Our target is an L-rhamnose mutarotase from Microbacteriaceae, an enzyme that interconverts the anomers of the sugar rhamnose. Its site combines helical surface, strand residues and an acidic, tryptophan-bearing loop.

The target sequence: MTSRPTGETRVRRIAAVIGLPPENRDEYERLHREVWPAVLERIALSHIRNYSIYRHGDTLFSYFEYVGEDFEADMAAMASDPESQRWVSICHPLQRPFPERGEDEWWMRIDEVFHTD

Our starting design, a 73-residue minibinder: NKEELREELRAAEENYREQQRTARRMLERALRRAKEGGGDKGIAYYNYFHLRASYYAAYEERRERLLRLLEAQ

Computed backbone of the complex, before any changes:
């Protein structure tokens, strides 16, 4: 029985940025101290690990790793999850997308310039 | 007045349904690009997830405000 080709990425790393106006900082951080259990469950079910959001000044940096086998299916499941949709709907008005983002982006993905295991 | 508010509510709902269709078309375009080597299907759904939520958030806020104004009439 043949295995998958060894050259495929086994862990996907997603890093992205978005603005956070100063007047919304406290509320955004308050929400993320008590992320809903259903949202955390969906993240785990979609095989996302090491999901972190960092803030410096008026910029949020997110990083997560995808460790599953079907990235498309797991992201589609995330997109279909009502609790996750409701959660991000509460967060989005607090954020300010970068104007140079791609046309279909809210969070603007950024390049990985270095990685080591 | 009440009739103007009801018309505005109907217009807001219609605009939201069009935004849902637009988000769907953008997803479909991104998926086609990924098949042609111009992206990743998982990223397409990730972007769609966030885009759709932003449309919902804007509509929900407006709908709730209009309903409160109608109840105050």
């Amino acid at each position: 029985m043949t295995s998958r080709p060894t050259g495929e990425t086994r862990v996907r790393r997603i890093a992205a940025v978005i603005g956070l106006p100063p007047e919304n900082r406290d509320e955004y951080e308050r929400l993320h101290r008590e992320v809903w259990p259903a949202v955390l469950e969906r993240i785990a079910l979609s095989h996302i690990r090491n999901y972190s959001i960092y803030r410096h000044g008026d910029t949020l940096f997110s990083y997560f790793e995808y460790v599953g086998e079907d990235f498309e299916a797991d992201m589609a499941a995330m997109a279909s999850d009502p609790e996750s949709q409701r959660w991000v709907s509460i967060c989005h008005p607090l954020q300010r997308p970068f104007p140079e983002r791609g046309e279909d982006e809210w969070w603007m993905r950024i390049d990985e310039v270095f990685h080591t295991d | 007045n009440k009739e103007e508010l009801r018309e505005e509510l109907r217009a807001a709902e219609e605009n939201y349904r069009e935004q849902q269709r637009t988000a769907r078309r953008m997803l479909e375009r991104a998926l086609r690009r990924a098949k042609e080597g111009g992206g990743d299907k998982g990223i397409a759904y990730y972007n769609y997830f966030h885009l759709r939520a932003s449309y919902y958030a804007a509509y929900e806020e407006r709908r709730e405000r209009l309903l409160r104004l109608l109840e105050a009439q």

The binder's second helix runs along the site, placing Y45 against the target's M75, F49 against M78 and V88, and H50 against H92 and two tryptophans. Its first helix reaches the target's E103 and D104, while D40, in the connecting loop, forms a salt bridge with the target's R12.

All the structures and binding outcomes here are computational estimates, and none has been measured. A script chooses the edits, always in the binder, and we compare each variant with the best design so far.

## Variant 1

If we make K41L/Y45K, the starting design is predicted to remain the better binder by far. Both positions are early in the second helix, where K41 lies against the target's E72 and Y45 covers E72, M75 and A76. The variant has no reliable pose. Losing a favorable charge and a broad ring could each contribute.

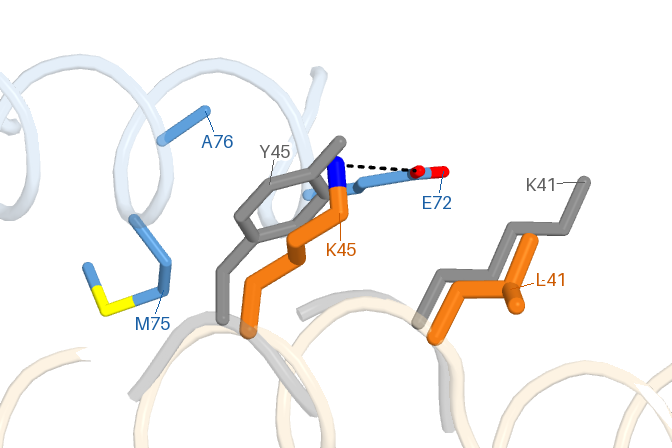
Y45K and K41L beside the target's E72, M75 and A76, with old side chains gray, new ones orange and target residues blue. Each close-up shows one of several predicted models, with close polar atoms joined by dashes; the description keeps to bonds found in a majority of the models.

## Variant 2

The Y45W/Y48R/F49M/R52A variant is expected to bind far less strongly. It enlarges the ring at 45, puts a charge at peripheral 48, and removes both F49's ring and R52's hydrogen bonds to the target's A79 and Q85. With no trustworthy placement to inspect, we cannot separate these effects.

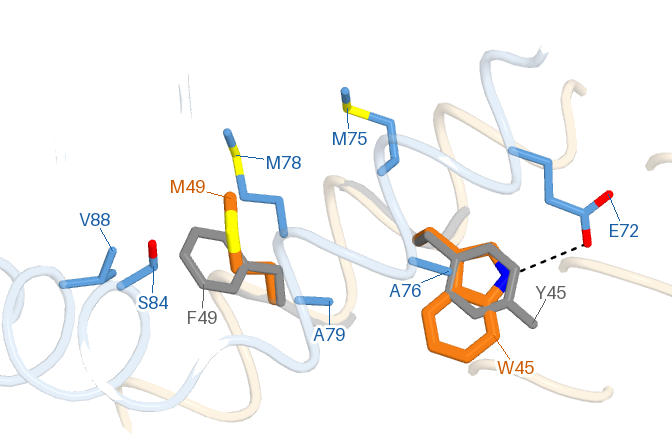
F49M and Y45W with the target's E72, M75, A76, M78, A79, S84 and V88.

## Variant 3

K41E/G42H/A57F gives a predicted binder much poorer than the best design so far. Its pose is uncertain, so we reason from the old one. Glutamate might repel the target's E72, histidine might crowd F71 and M75, and phenylalanine might not fit where alanine meets S89 and P93.

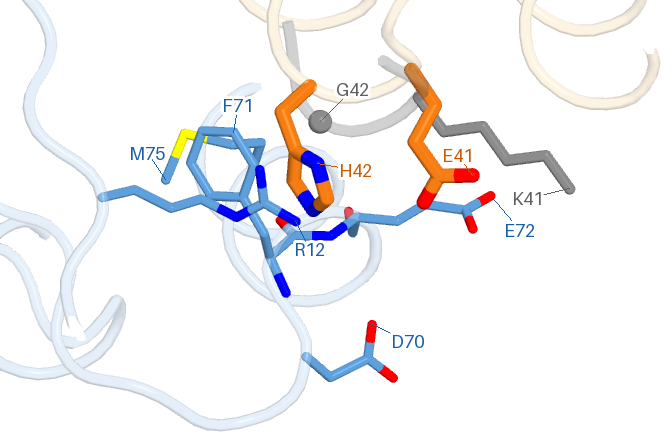
G42H and K41E laid onto the earlier pose, near the target's F71, E72 and M75.

## Variant 4

All told, N47G/Y56Q binds more weakly in the prediction. The binder's N47 rests against the target's D104 and E105, whereas glycine only grazes D104. Y56 leans on the target's S89, whereas glutamine just brushes Q85. The binder's A53 also loses its backbone hydrogen bond to S89. A new salt bridge from R33 to the target's D104 apparently cannot compensate.

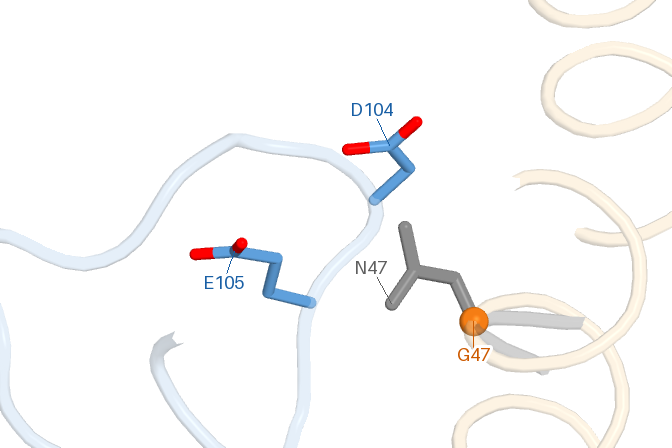
N47G beside the target's D104 and E105.

## Variant 5

With G42A/N47K/F49N/Y56W, we expect the best design so far to stay well ahead. No dependable pose emerges. One suspect is F49N, which offers a small polar amide to the target's largely nonpolar M78, A79 and V88, although the other edits all add bulk near the interface.

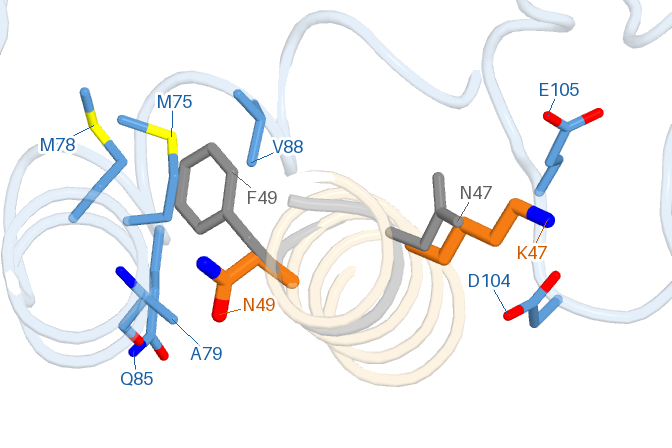
F49N and N47K laid onto the earlier pose, near the target's M78, A79, V88, D104 and E105.

## Variant 6

The R52T/S54A variant is predicted to bind about as strongly. Threonine gives up R52's hydrogen bonds to the target's Q85 and the backbone of A79. Alanine keeps serine's contacts with the target's H92 and W106, including the backbone hydrogen bond. Unless the effects cancel, neither the arginine nor the serine hydroxyl matters much here. We keep the starting design.

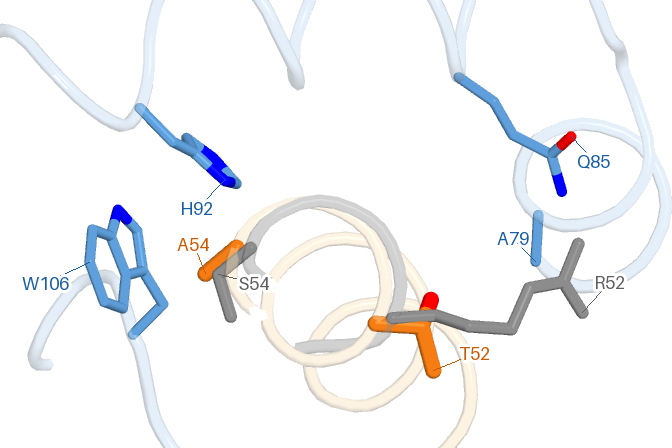
S54A and R52T with the target's A79, Q85, H92 and W106.

## Variant 7

Put A30Y/G42I/N47Q/E60N in the binder, and the computed result is far poorer binding. A30 only skims the target's D104, N47 lies against it, and E60 has no steady partner. The variant cannot be placed reliably. This is another enlargement of G42, which may have little room beside the target's F71 and M75, but it never changes alone.

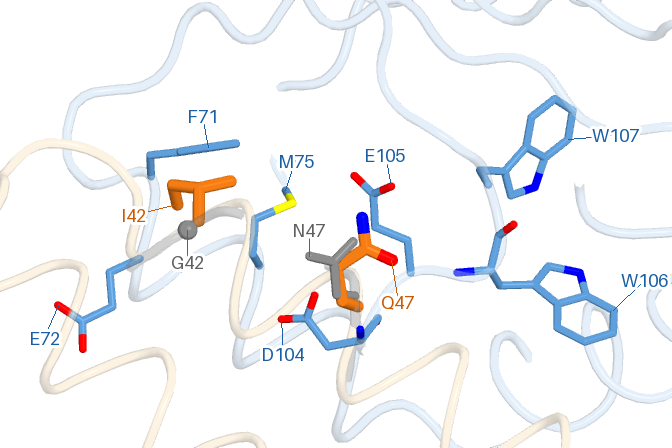
G42I and N47Q laid onto the earlier pose, near the target's F71, M75, D104 and E105.

## Variant 8

Taken together, Y46I/H50S/A53L weakens predicted binding greatly. These edits strike the middle of the second helix: Y46 meets the target's F64, H50 hydrogen-bonds to H92 and nestles against W106 and W107, and A53 sits on V88. No convincing pose remains, perhaps because two rings are lost while a close contact grows bulkier.

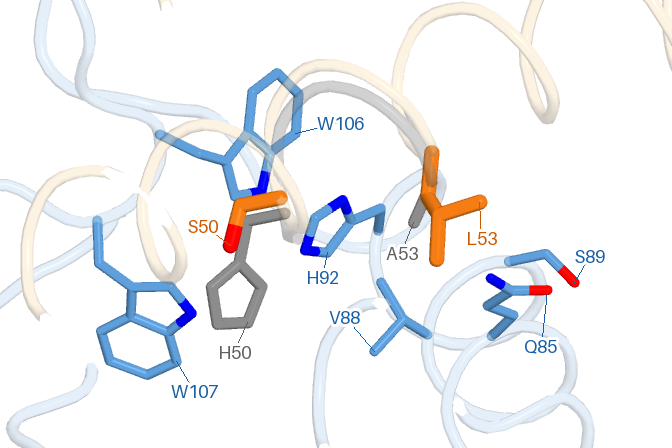
H50S and A53L with the target's V88, S89, H92, W106 and W107.

## Variant 9

If E14R/S54A/A57G goes ahead, the best design so far is predicted to be outperformed. Position 14 makes no steady target contact before or after. A54 stays against the target's H92 and W106, without the backbone hydrogen bond, and G57 largely withdraws from S89 and P93. Elsewhere, the binder's Y46 gains the target's R109, and L51 gains D104. Smaller side chains may let the helix settle differently, though no edit is isolated. We carry all three forward.

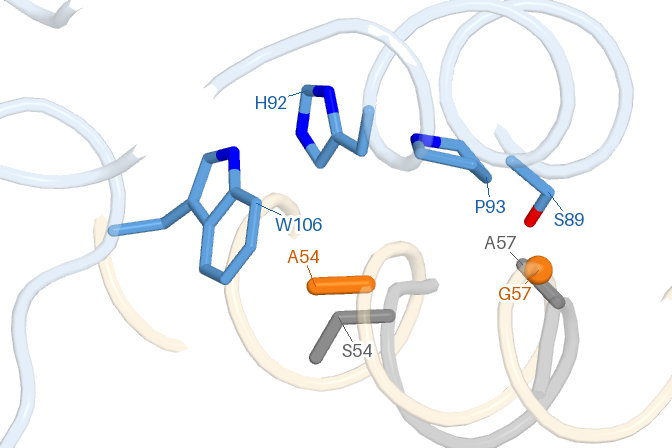
S54A and A57G beside the target's S89, H92, P93 and W106.

## Variant 10

The E8Q/F49L/R52S variant is expected to bind less strongly. Position 8 stays off the interface, and serine drops R52's hydrogen bonds. Leucine keeps the target's M78 and A79 but no longer reaches S84 or V88, and the binder's N47 loses the target's E105. Since losing R52 seemed tolerable in variant 6, the shorter reach at 49 is the likelier cause.

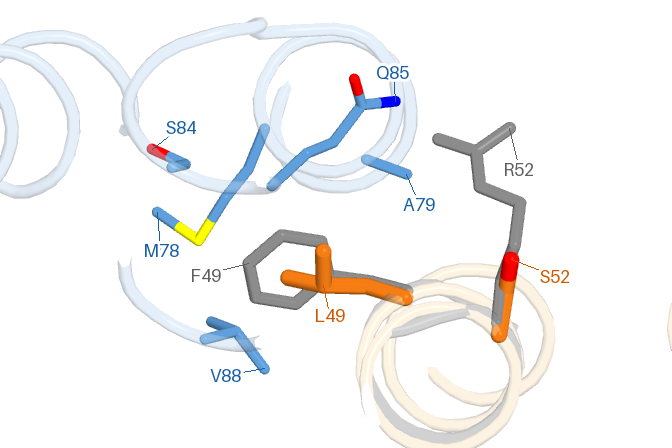
F49L and R52S with the target's M78, A79, S84, Q85 and V88.

## Variant 11

A53N/E61R yields a better predicted binder than the best design so far. Asparagine spreads across the target's Q85, V88 and S89, a partly polar patch that plausibly suits an amide. Alanine's backbone hydrogen bond to S89 goes, as does R52's bond to the target's A79. R61 touches the target's P93, just as glutamate does, but its charge may better suit this acidic protein. Both edits stay.

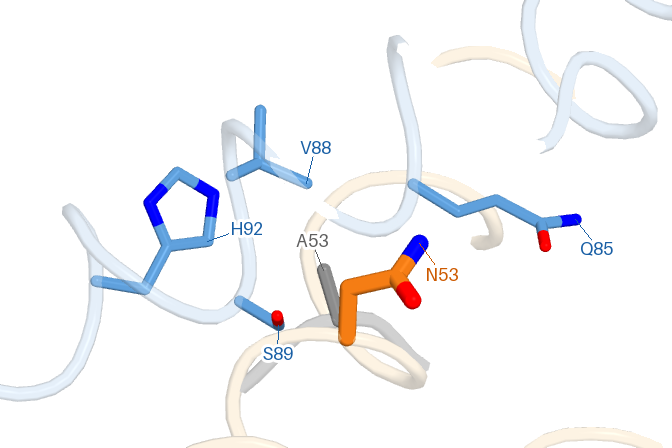
A53N among the target's Q85, V88, S89 and H92.

## Variant 12

Overall, Y45F/F49Y/R52P/R61K is modelled as binding more weakly. F45 and K61 preserve their predecessors' contacts. Y49 adds a hydrogen bond to the backbone of the target's S84 but loses Q85, and the binder's N53 slips off the target's S89. Proline at 52 makes no steady contact and may distort the helix, since it lacks a backbone NH.

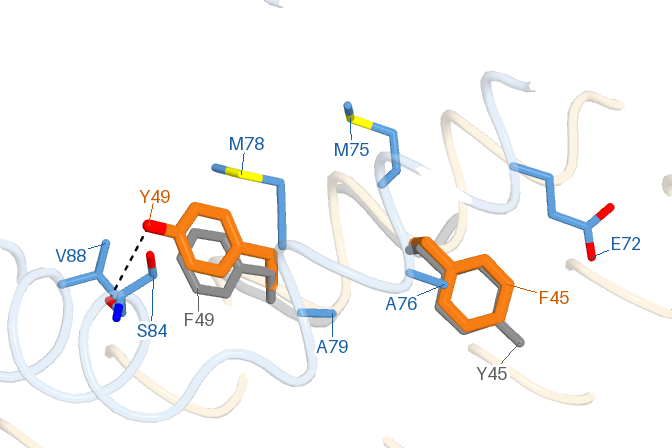
F49Y and Y45F with the target's E72, M75, A76, M78, A79, S84 and V88.

## Variant 13

If we make N53A/G57A, the best design so far should keep its lead in predicted binding. Both edits restore starting residues. A53 holds only the target's V88, while A57 regains S89 and P93. Backbone hydrogen bonds from the binder's H50 and A54 to the target's H92 return, but Y46 loses the target's R109. So more hydrogen bonds need not help, and at least one of N53 and G57 appears useful.

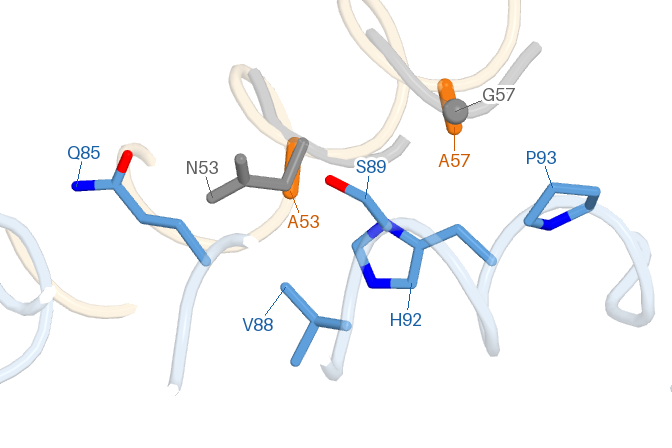
N53A and G57A beside the target's Q85, V88, S89, H92 and P93.

## Variant 14

The E18A/H50Q/A58I variant is expected to bind about equally well. Position 18 has no steady partner. Glutamine preserves the hydrogen bond to the target's H92 but loses W106 and W107. Meanwhile, isoleucine fills in against the target's P93 and W106, where alanine only skims P93. A gain may be offsetting a loss. These edits are not kept.

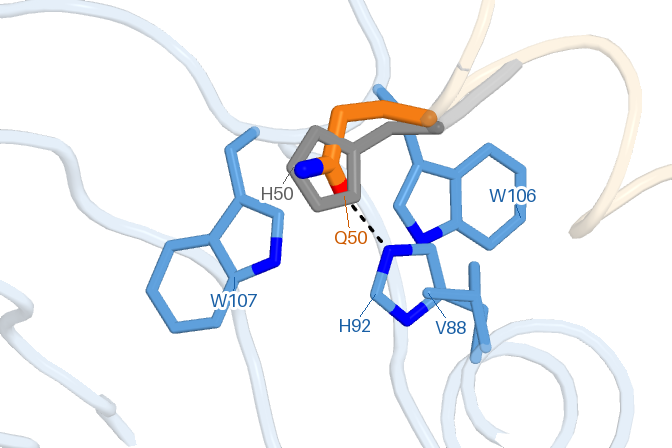
H50Q with the target's V88, H92, W106 and W107.

## Variant 15

M26L/E28R/R29K/A58I is predicted to improve on the best design so far. On the first helix, L26 still lies against the target's E103 and D104, K29 maintains the salt bridge to E103, and R28 has no steady contact. I58 again reaches the target's P93 and W106, now with H50 intact, and the binder's Y46 picks up the target's M75. That added nonpolar contact is a plausible explanation, though charge may also contribute. All four edits go forward.

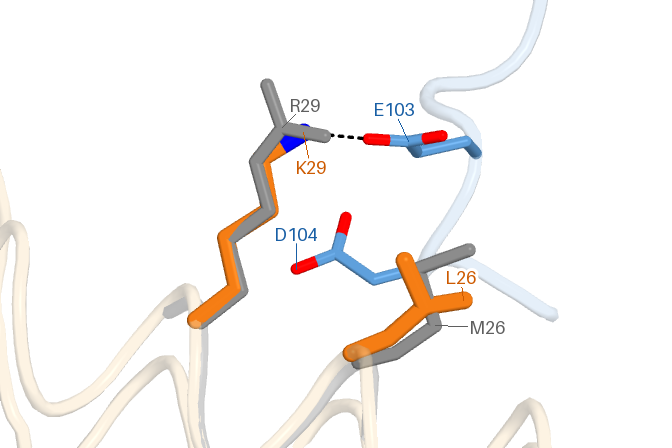
M26L and R29K beside the target's E103 and D104.

## Variant 16

All told, G42R/I43G/F49I binds far more weakly in the prediction. The binder adopts a different pose, in which none of these positions holds a steady target contact. I43's grip on the target's F71 and R109 is gone, along with F49's whole patch. Crowding at 42 and lost packing could both be responsible.

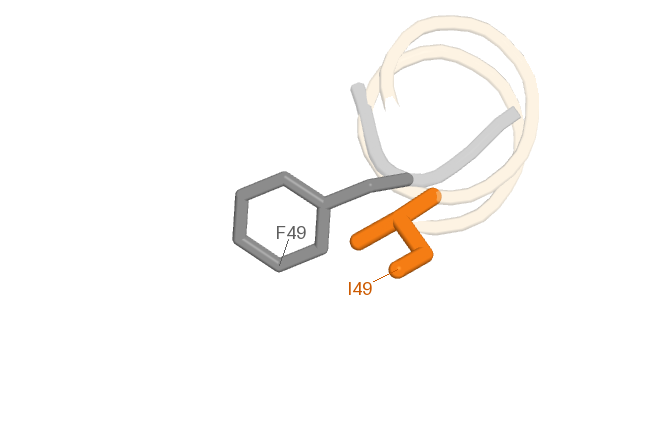
F49I, with the old binder laid onto the new pose and no target residue close enough to draw.

## What this target wants

The best design overall is variant 15, which carries E14R/M26L/E28R/R29K/A53N/S54A/A57G/A58I/E61R. It has a confidently modelled interface and is predicted to bind far better than the start.

Its sequence: NKEELREELRAAERNYREQQRTARRLLRKALRRAKEGGGDKGIAYYNYFHLRNAYYGIYERRRERLLRLLEAQ

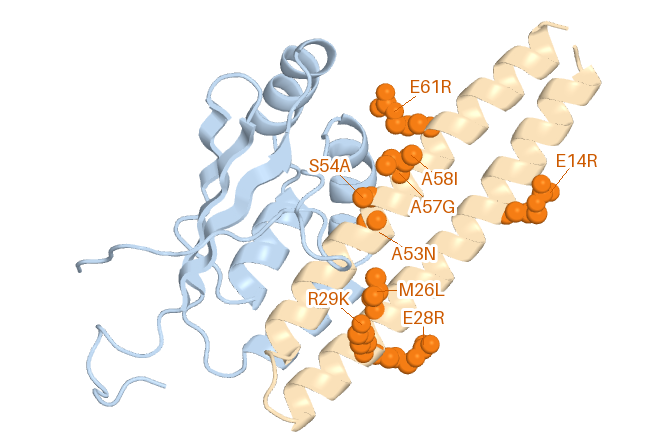
The final complex, with the target pale blue, the binder pale orange and side chains changed from the start as orange spheres.

The predictions favor a second helix with rings at its center: Y45 over the target's M75 and A76, Y46 against F64, M75 and R109, F49 spanning M78 to V88, and H50 on H92 and W107. Every variant replacing F49 fares worse, although always alongside other edits.

Toward the helix's start, they favor keeping glycine at 42, isoleucine at 43 against the target's F71, and asparagine at 47 against D104. Farther along, they favor an amide at 53, small residues at 54 and 57, tyrosine at 56 on the target's S89, and a branched nonpolar side chain at 58 against P93 and W106.

Around the edge, the preferred design pairs D40 with the target's R12, K41 with E72, and K29 with E103. Each improving variant also swaps a glutamate for arginine, hinting that a less negative binder suits this target.

The predictions argue against bulk at 42, stripping the central rings, proline within the helix, and pursuing hydrogen bonds at the expense of fit. Because the edits come in groups, each of these preferences remains an inference.